# Designing a minibinder for skeletal muscle troponin C

Troponin C poses a chemical problem: this site mixes oily side chains with many acidic ones, so a binder must cover nonpolar surface while accommodating negative charge. The target comes from jawed vertebrates, and the binder is a 78-residue helical miniprotein. All structures and outcomes here are computed, not measured.

Target sequence: IEEMLAEFKAAFDMFDTDGGGDISTKELGTVMRMLGQNPTREELEEIIEEVDEDGSGSIDFEEFLVMMVRLLKEDQAGKSEEELAECFRVLDRNGDGYIDRDEFAEIIRSTGESISEEEIDELLKDGDKNNDGMLDFDEFLKMMENVQ

Starting binder: SERLRRLAAGLSRMHDKYAALFEEYDRKLREARRNGDDEELIREYRMKRYYALFFSHGFLLAYLDTMAAIEEEEARQQ

Here is the predicted structure of the unmutated complex.
């Protein structure tokens, strides 16, 4: 954390050309890329709108720091959640909000692996807490925790 | 779009993670069977191997679907 704060400060200071304690929002994308981020144009526009509420075109270090910490936390959560939701959406071939037993079995068998009906039931029993023979998104997430 | 490309990169990382877990549990399962280990441990590794396979393939399919969407979007813009 302390090294991260020092890195953020060093990058911010490189663009604080007059030493006034702020940088132009136009430089924000460049500063973020120096820190290993790769925001999309759309993300950068959203960020600028949020931090530059008064339209000043500038951001001080405290605003920059709060933004970076929040974005790192949101990007981590959003990336994992978005990725998991996309995975679930693709596996839910009939689009009913559940992965049924046949879809679960087909995923495994499409890899070339054999799996018995008893093994499929065993796998679903651990994840299917409401015993309906189907996995909703919450049960899908809990199955991922079982892999660890 | 850039959003779709970030999603594809994340899906690829998740696939790699679960593919590595599959290999780890496949190895552990083979060793446990060779060593004559406890049946509960063998069952645990077999189940986790199947879970890792399921998620690895799910992320692969999502990745391929996302890449197809990127290619379609780029074709429209040309």
């Amino acid at each position: 954390i302390e090294e991260m704060l020092a890195e953020f400060k060093a990058a911010f200071d490189m663009f604080d050309t007059d030493g006034g304690g702020d940088i132009s929002t136009k430089e924000l994308g460049t500063v973020m890329r120096m820190l290993g981020q790769n925001p999309t144009r759309e993300e950068l526009e959203e960020i600028i709108e949020e931090v530059d509420e008064d339209g000043s075109g500038s951001i001080d270090f405290e605003e920059f720091l709060v933004m970076m910490v929040r974005l790192l936390k949101e990007d981590q959560a959003g990336k994992s959640e978005e990725e998991l939701a996309e995975c679930f959406r693709v596996l839910d071939r009939n689009g009913d909000g559940y992965i049924d037993r046949d879809e679960f079995a087909e995923i495994i068998r499409s890899t070339g692996e054999s799996i018995s009906e008893e093994e499929i039931d065993e796998l679903l029993k651990d994840g299917d807490k409401n015993n309906d023979g189907m996995l909703d998104f919450d049960e899908f997430l809990k199955m991922m925790e079982n892999v660890q | 779009s850039e959003r779709l490309r970030r999603l594809a990169a994340g899906l690829s990382r998740m696939h790699d993670k679960y593919a590595a877990l599959f290999e780890e549990y496949d190895r552990k399962l083979r060793e446990a069977r060779r060593n004559g280990d406890d049946e509960e441990l063998i069952r645990e590794y077999r189940m986790k191997r199947y879970y890792a396979l399921f998620f690895s393939h799910g992320f692969l399919l999502a990745y391929l679907d996302t890449m197809a969407a990127i290619e379609e979007e780029e074709a429209r813009q040309q």

## 1. R3Y

Does R3Y outperform the starting design in predicted binding?

Prediction: No, they perform alike. Binder R3 forms a salt bridge with target E82, which tyrosine only grazes. The bridge appears dispensable, and the starting design stays.

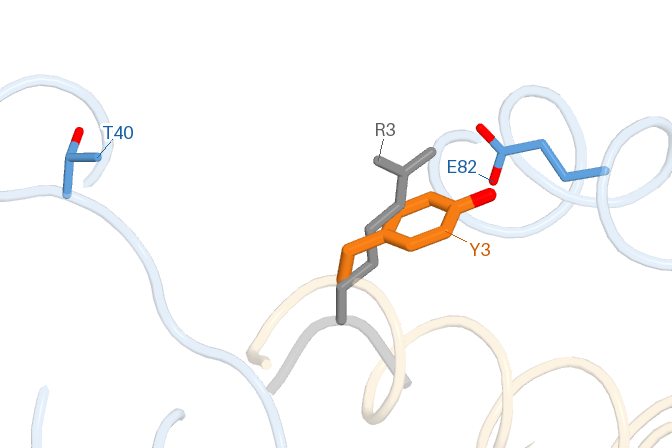
R3Y near target T40 and E82, with the old side chain gray, the new one orange and target residues blue. Here and below, any dashes link polar atoms that lie close in one sampled model; only those that persist from model to model count as bonds in the text.

## 2. E2V/R49E

Imagine changing only E2V/R49E. How would predicted affinity compare?

Prediction: Roughly unchanged. On the binder, V2 merely brushes target T40, while position 49 loses its salt bridge to target E113 and R46 loses one to target E122. These bridges also seem expendable. Neither mutation is kept.

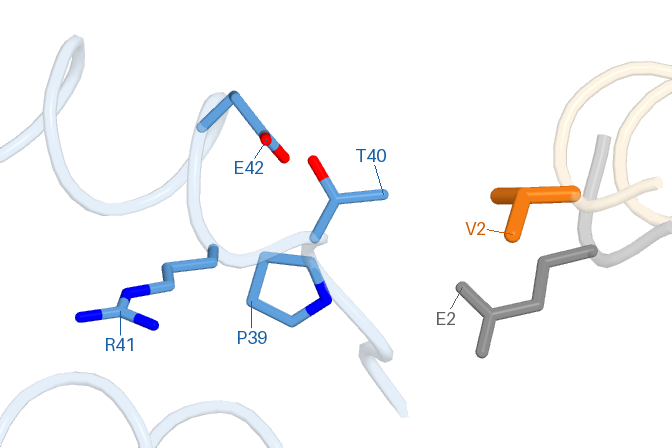
E2V beside target P39, T40, R41 and E42.

## 3. M47I/F55I

Would ordering M47I/F55I give a better binder?

Prediction: Yes, a better one, and both mutations carry forward. I47 keeps methionine's contacts with target E122 and L123. I55 retains target M143 and M144 but gives up F140 and V147, while binder F54 gains target I99 and I108. A smaller neighbor may let F54 settle deeper, though neither mutation is tested alone.

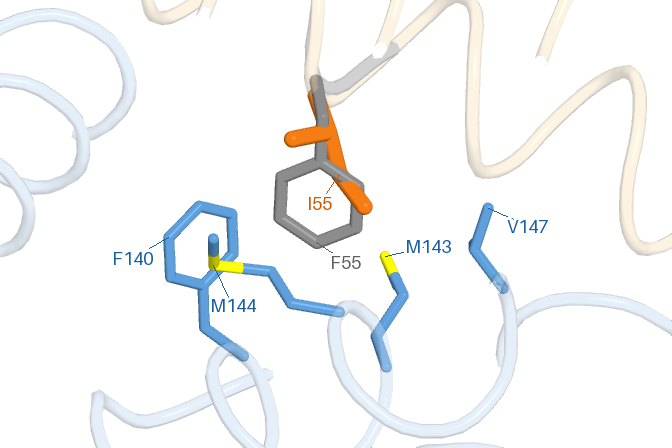
F55I among target F140, M143, M144 and V147.

## 4. Y25L/Y50H

Good or bad for predicted binding: Y25L/Y50H?

Prediction: Bad, so both tyrosines stay. Leucine cannot make Y25's hydrogen bond to the backbone of target V147. H50 still meets target I115 and L123, but loses I108 and the hydrogen bonds to E119 and the S114 backbone. Either loss could be responsible.

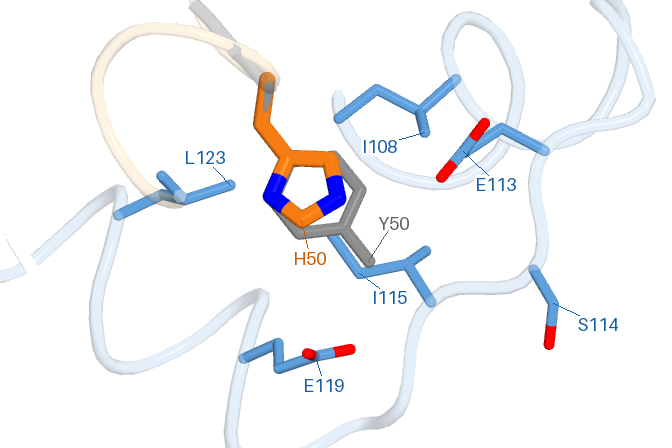
Y50H with target I108, E113, S114, I115, E119 and L123.

## 5. E2R

Is E2R harmful or helpful to the modelled complex?

Prediction: Helpful, and it joins the best design so far. Binder E2 has no stable partner, whereas arginine skims target E46, E49 and E50. Binder R43 also gains a salt bridge to target D126. Removing an acid near acids may help, but such faint contacts leave the cause uncertain.

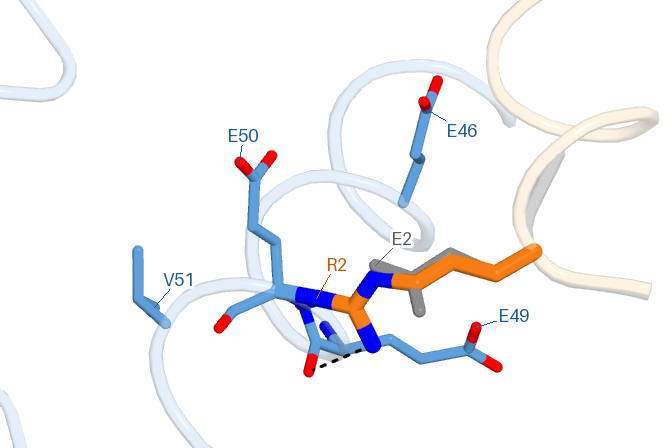
E2R near target E46, E49, E50 and V51, with the old binder overlaid on the new pose.

## 6. R3Y/Y50G

Does R3Y/Y50G outperform the best design so far?

Prediction: No, it underperforms and is dropped. Y3 again loses the bridge to target E82. Glycine removes Y50's ring and hydrogen bonds, leaving a faint touch on target L123. Since R3Y alone was neutral earlier, Y50G is the likely cause, through lost packing and perhaps a less stable helix.

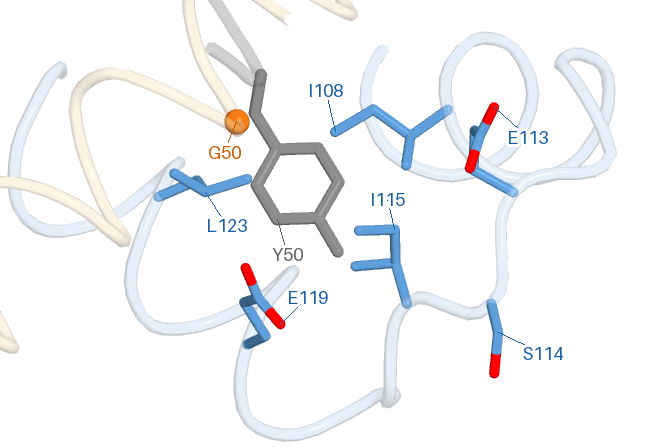
Y50G with target I108, E113, S114, I115, E119 and L123.

## 7. R2H/R13H

Suppose the best design so far acquires R2H/R13H. What happens to predicted affinity?

Prediction: It stays comparable, and the mutations are not adopted. H2 rests against target E43, while H13 loses arginine's salt bridge to that residue. Position 2 apparently need not be arginine, at least in this pairing.

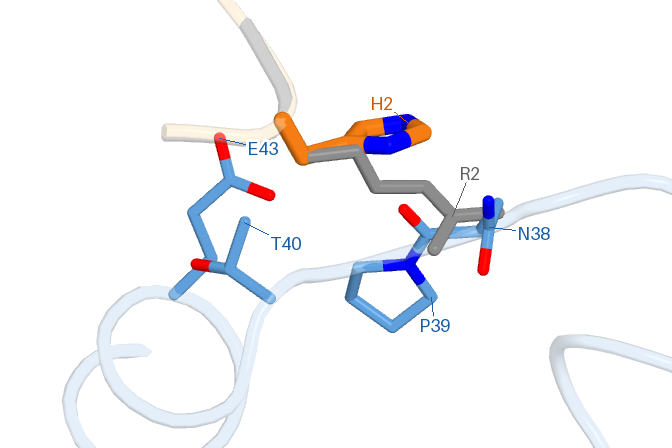
R2H near target N38, P39, T40 and E43, with the old binder superimposed on the new pose.

## 8. K48I/Y51V

Would K48I/Y51V be a better binder to order?

Prediction: No, a worse one, so it is set aside. Position 48 shifts from target N146 to V147. Valine at 51 keeps target M143 and V147 but loses L123, including a backbone hydrogen bond. Binder Y25 also releases target V147. Tyrosine's reach probably matters, though the two mutations cannot be separated.

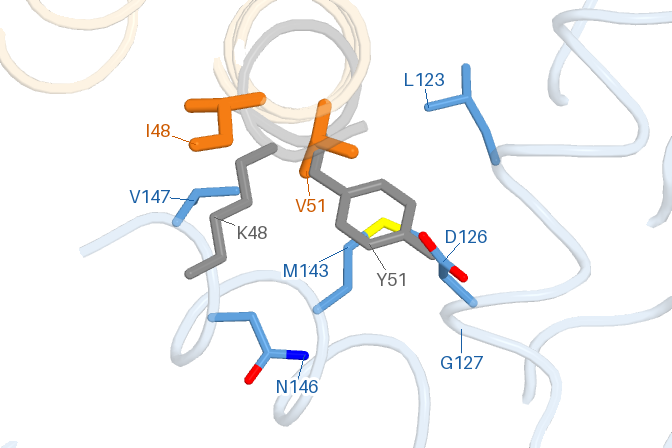
Y51V and K48I with target L123, D126, G127, M143, N146 and V147.

## 9. K17E/H57E

Is K17E/H57E good or bad for predicted binding?

Prediction: Neither, and it is not kept. E17 turns a glancing contact with target Q148 into a hydrogen bond. E57 loses histidine's hydrogen bond to target S110 but still lies against I107 and T111, which may be enough.

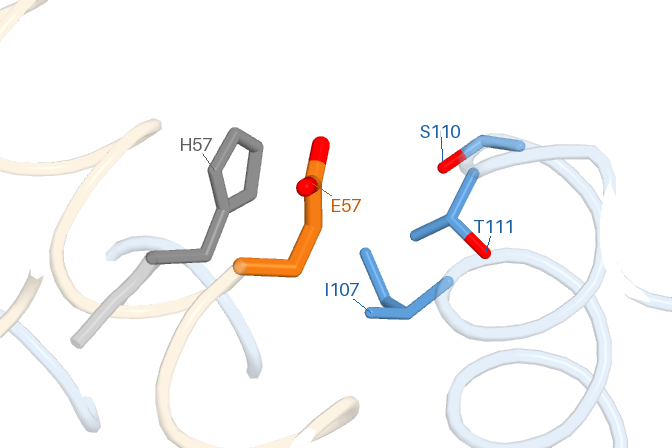
H57E beside target I107, S110 and T111.

## 10. L7W/G10I

Does L7W/G10I harm or help the modelled complex?

Prediction: It harms it greatly and is discarded. W7 trades target E82 for E86, and I10 presses on target E83, which glycine hardly reached. Binder R3, L11 and A62 lose contacts with target E82, E83 and E86, respectively. The added bulk may disturb the fit along this acidic helix.

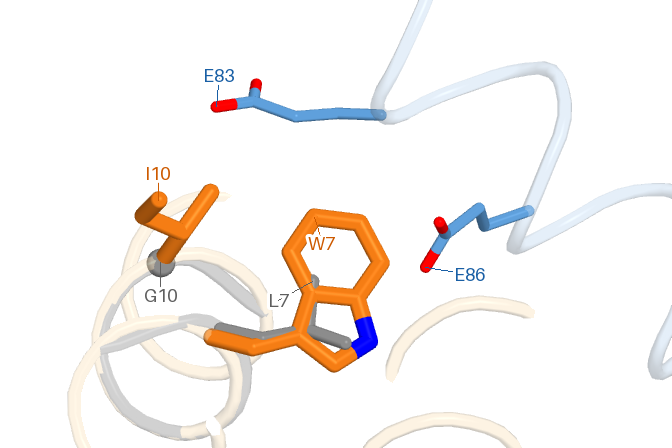
L7W and G10I against target E83 and E86, with the old binder overlaid on the new pose.

## 11. R2N/F54Q

Does R2N/F54Q beat the best design so far?

Prediction: No, it falls far behind and is dropped. No reliable pose emerges, so the new contacts are unknown. Binder R2 is peripheral, whereas F54 fills a pocket of target L91, I99, F104, I107, I108, F140 and M143. Polar glutamine in that oily space is the likelier cause.

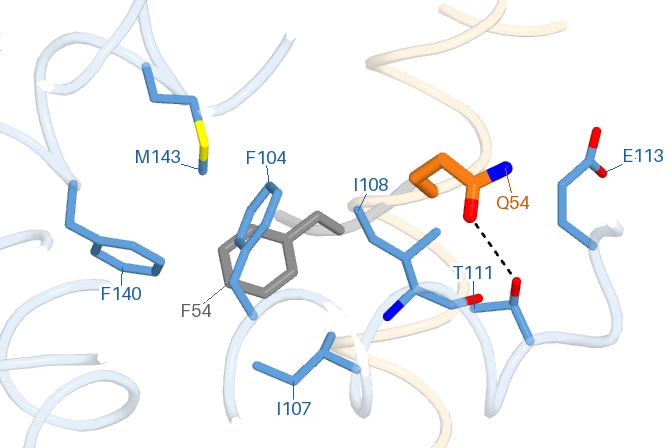
F54Q with target F104, I107, I108, T111, E113, F140 and M143.

## 12. F59V

With F59V as the only change, how does predicted affinity compare?

Prediction: It is much lower, so phenylalanine stays. Binder F59 touches target C87 and M144, but valine reaches only C87. New contacts from binder M14 and Y18 do not compensate. This position seems to need a side chain large enough to span the nonpolar patch.

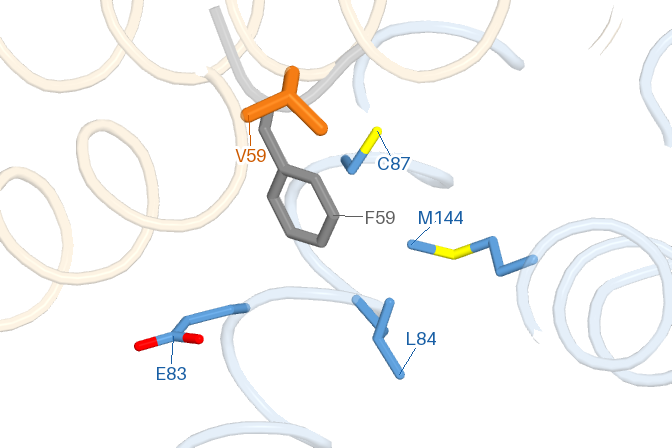
F59V with target E83, L84, C87 and M144.

## 13. Y63S

Would ordering Y63S give a better binder?

Prediction: No, an equivalent one, and Y63 stays. Serine loses tyrosine's packing and hydrogen bond with target E42, and binder D65 leaves target V90. These contacts apparently contribute little.

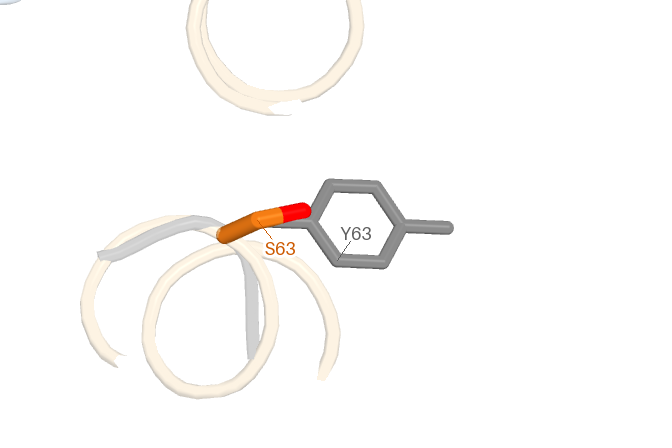
Y63S with the old binder overlaid on the new pose, and no target residue near enough to draw.

## 14. R13Y/A62I

Good or bad for predicted binding: R13Y/A62I?

Prediction: Very bad, and neither is kept. Y13 loses the bridge to target E43, and I62 exchanges target E86 for C87 while keeping V90. The pose shifts, and the binder's first helix loses contacts with target E82 and E83. Candidate 7 tolerated losing the same bridge, so crowding at 62 is the stronger suspect.

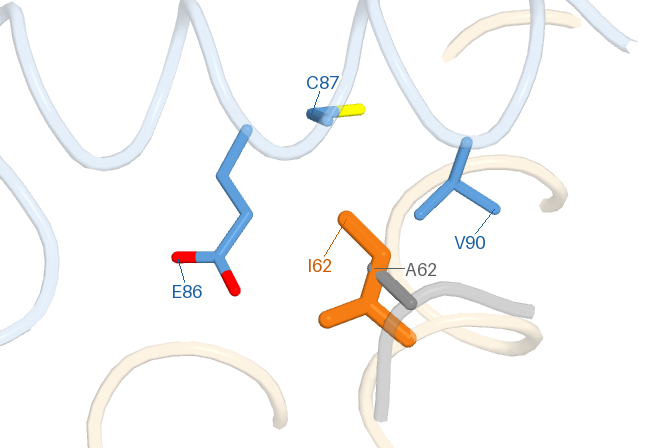
A62I against target E86, C87 and V90.

## 15. K17E

Is K17E alone harmful or helpful to the modelled complex?

Prediction: Roughly neutral, so lysine stays. Binder K17 grazes target Q148, and this time glutamate finds no lasting partner. The position seems indifferent to charge.

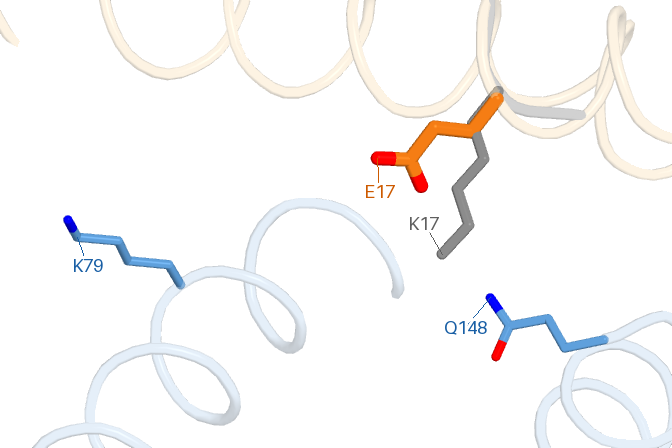
K17E near target K79 and Q148.

## 16. M14Y/D65E

Does M14Y/D65E outperform the best design so far?

Prediction: Yes, and both mutations are kept. Binder M14 scarcely reaches target E83, whereas tyrosine nestles against S80, E83, L84 and M144 and hydrogen-bonds to S80. E65 keeps the salt bridge to target R89 and remains near like-charged E86, while target V90 passes to binder L61. Y14 plausibly supplies the gain, but it is not tested alone.

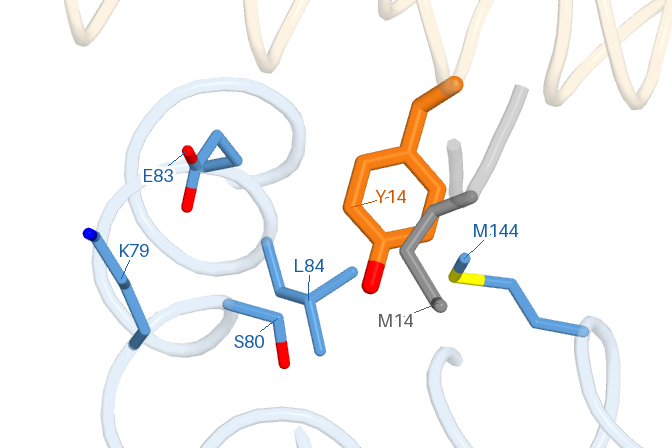
M14Y with target K79, S80, E83, L84 and M144.

## What this target wants

The overall best is candidate 16, carrying E2R/M14Y/M47I/F55I/D65E. It has a confidently modelled interface and is predicted to bind far better than the start.

Final binder: SRRLRRLAAGLSRYHDKYAALFEEYDRKLREARRNGDDEELIREYRIKRYYALFISHGFLLAYLETMAAIEEEEARQQ

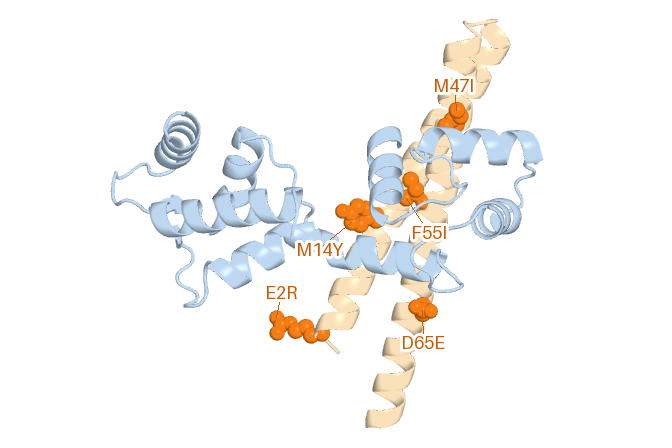
The final complex, with the target pale blue, the binder pale orange and side chains changed from the start as orange spheres.

The predictions favor large nonpolar side chains at the binder's core: F54 in the pocket around target F104, and F59 across target C87 and M144. Isoleucines at 47 and 55 suit this core as a pair. Around it, they favor tyrosines at 50 and 51, and possibly 14 and 25, whose rings cover nonpolar surface while their hydroxyls find polar partners. Much of this evidence comes from paired mutations.

Arginine is favored over glutamate at binder position 2, although several peripheral salt bridges appear optional. The predictions argue against making 54 polar, shrinking 50, 51 or 59, or adding bulk at 62 or at 7 and 10 together.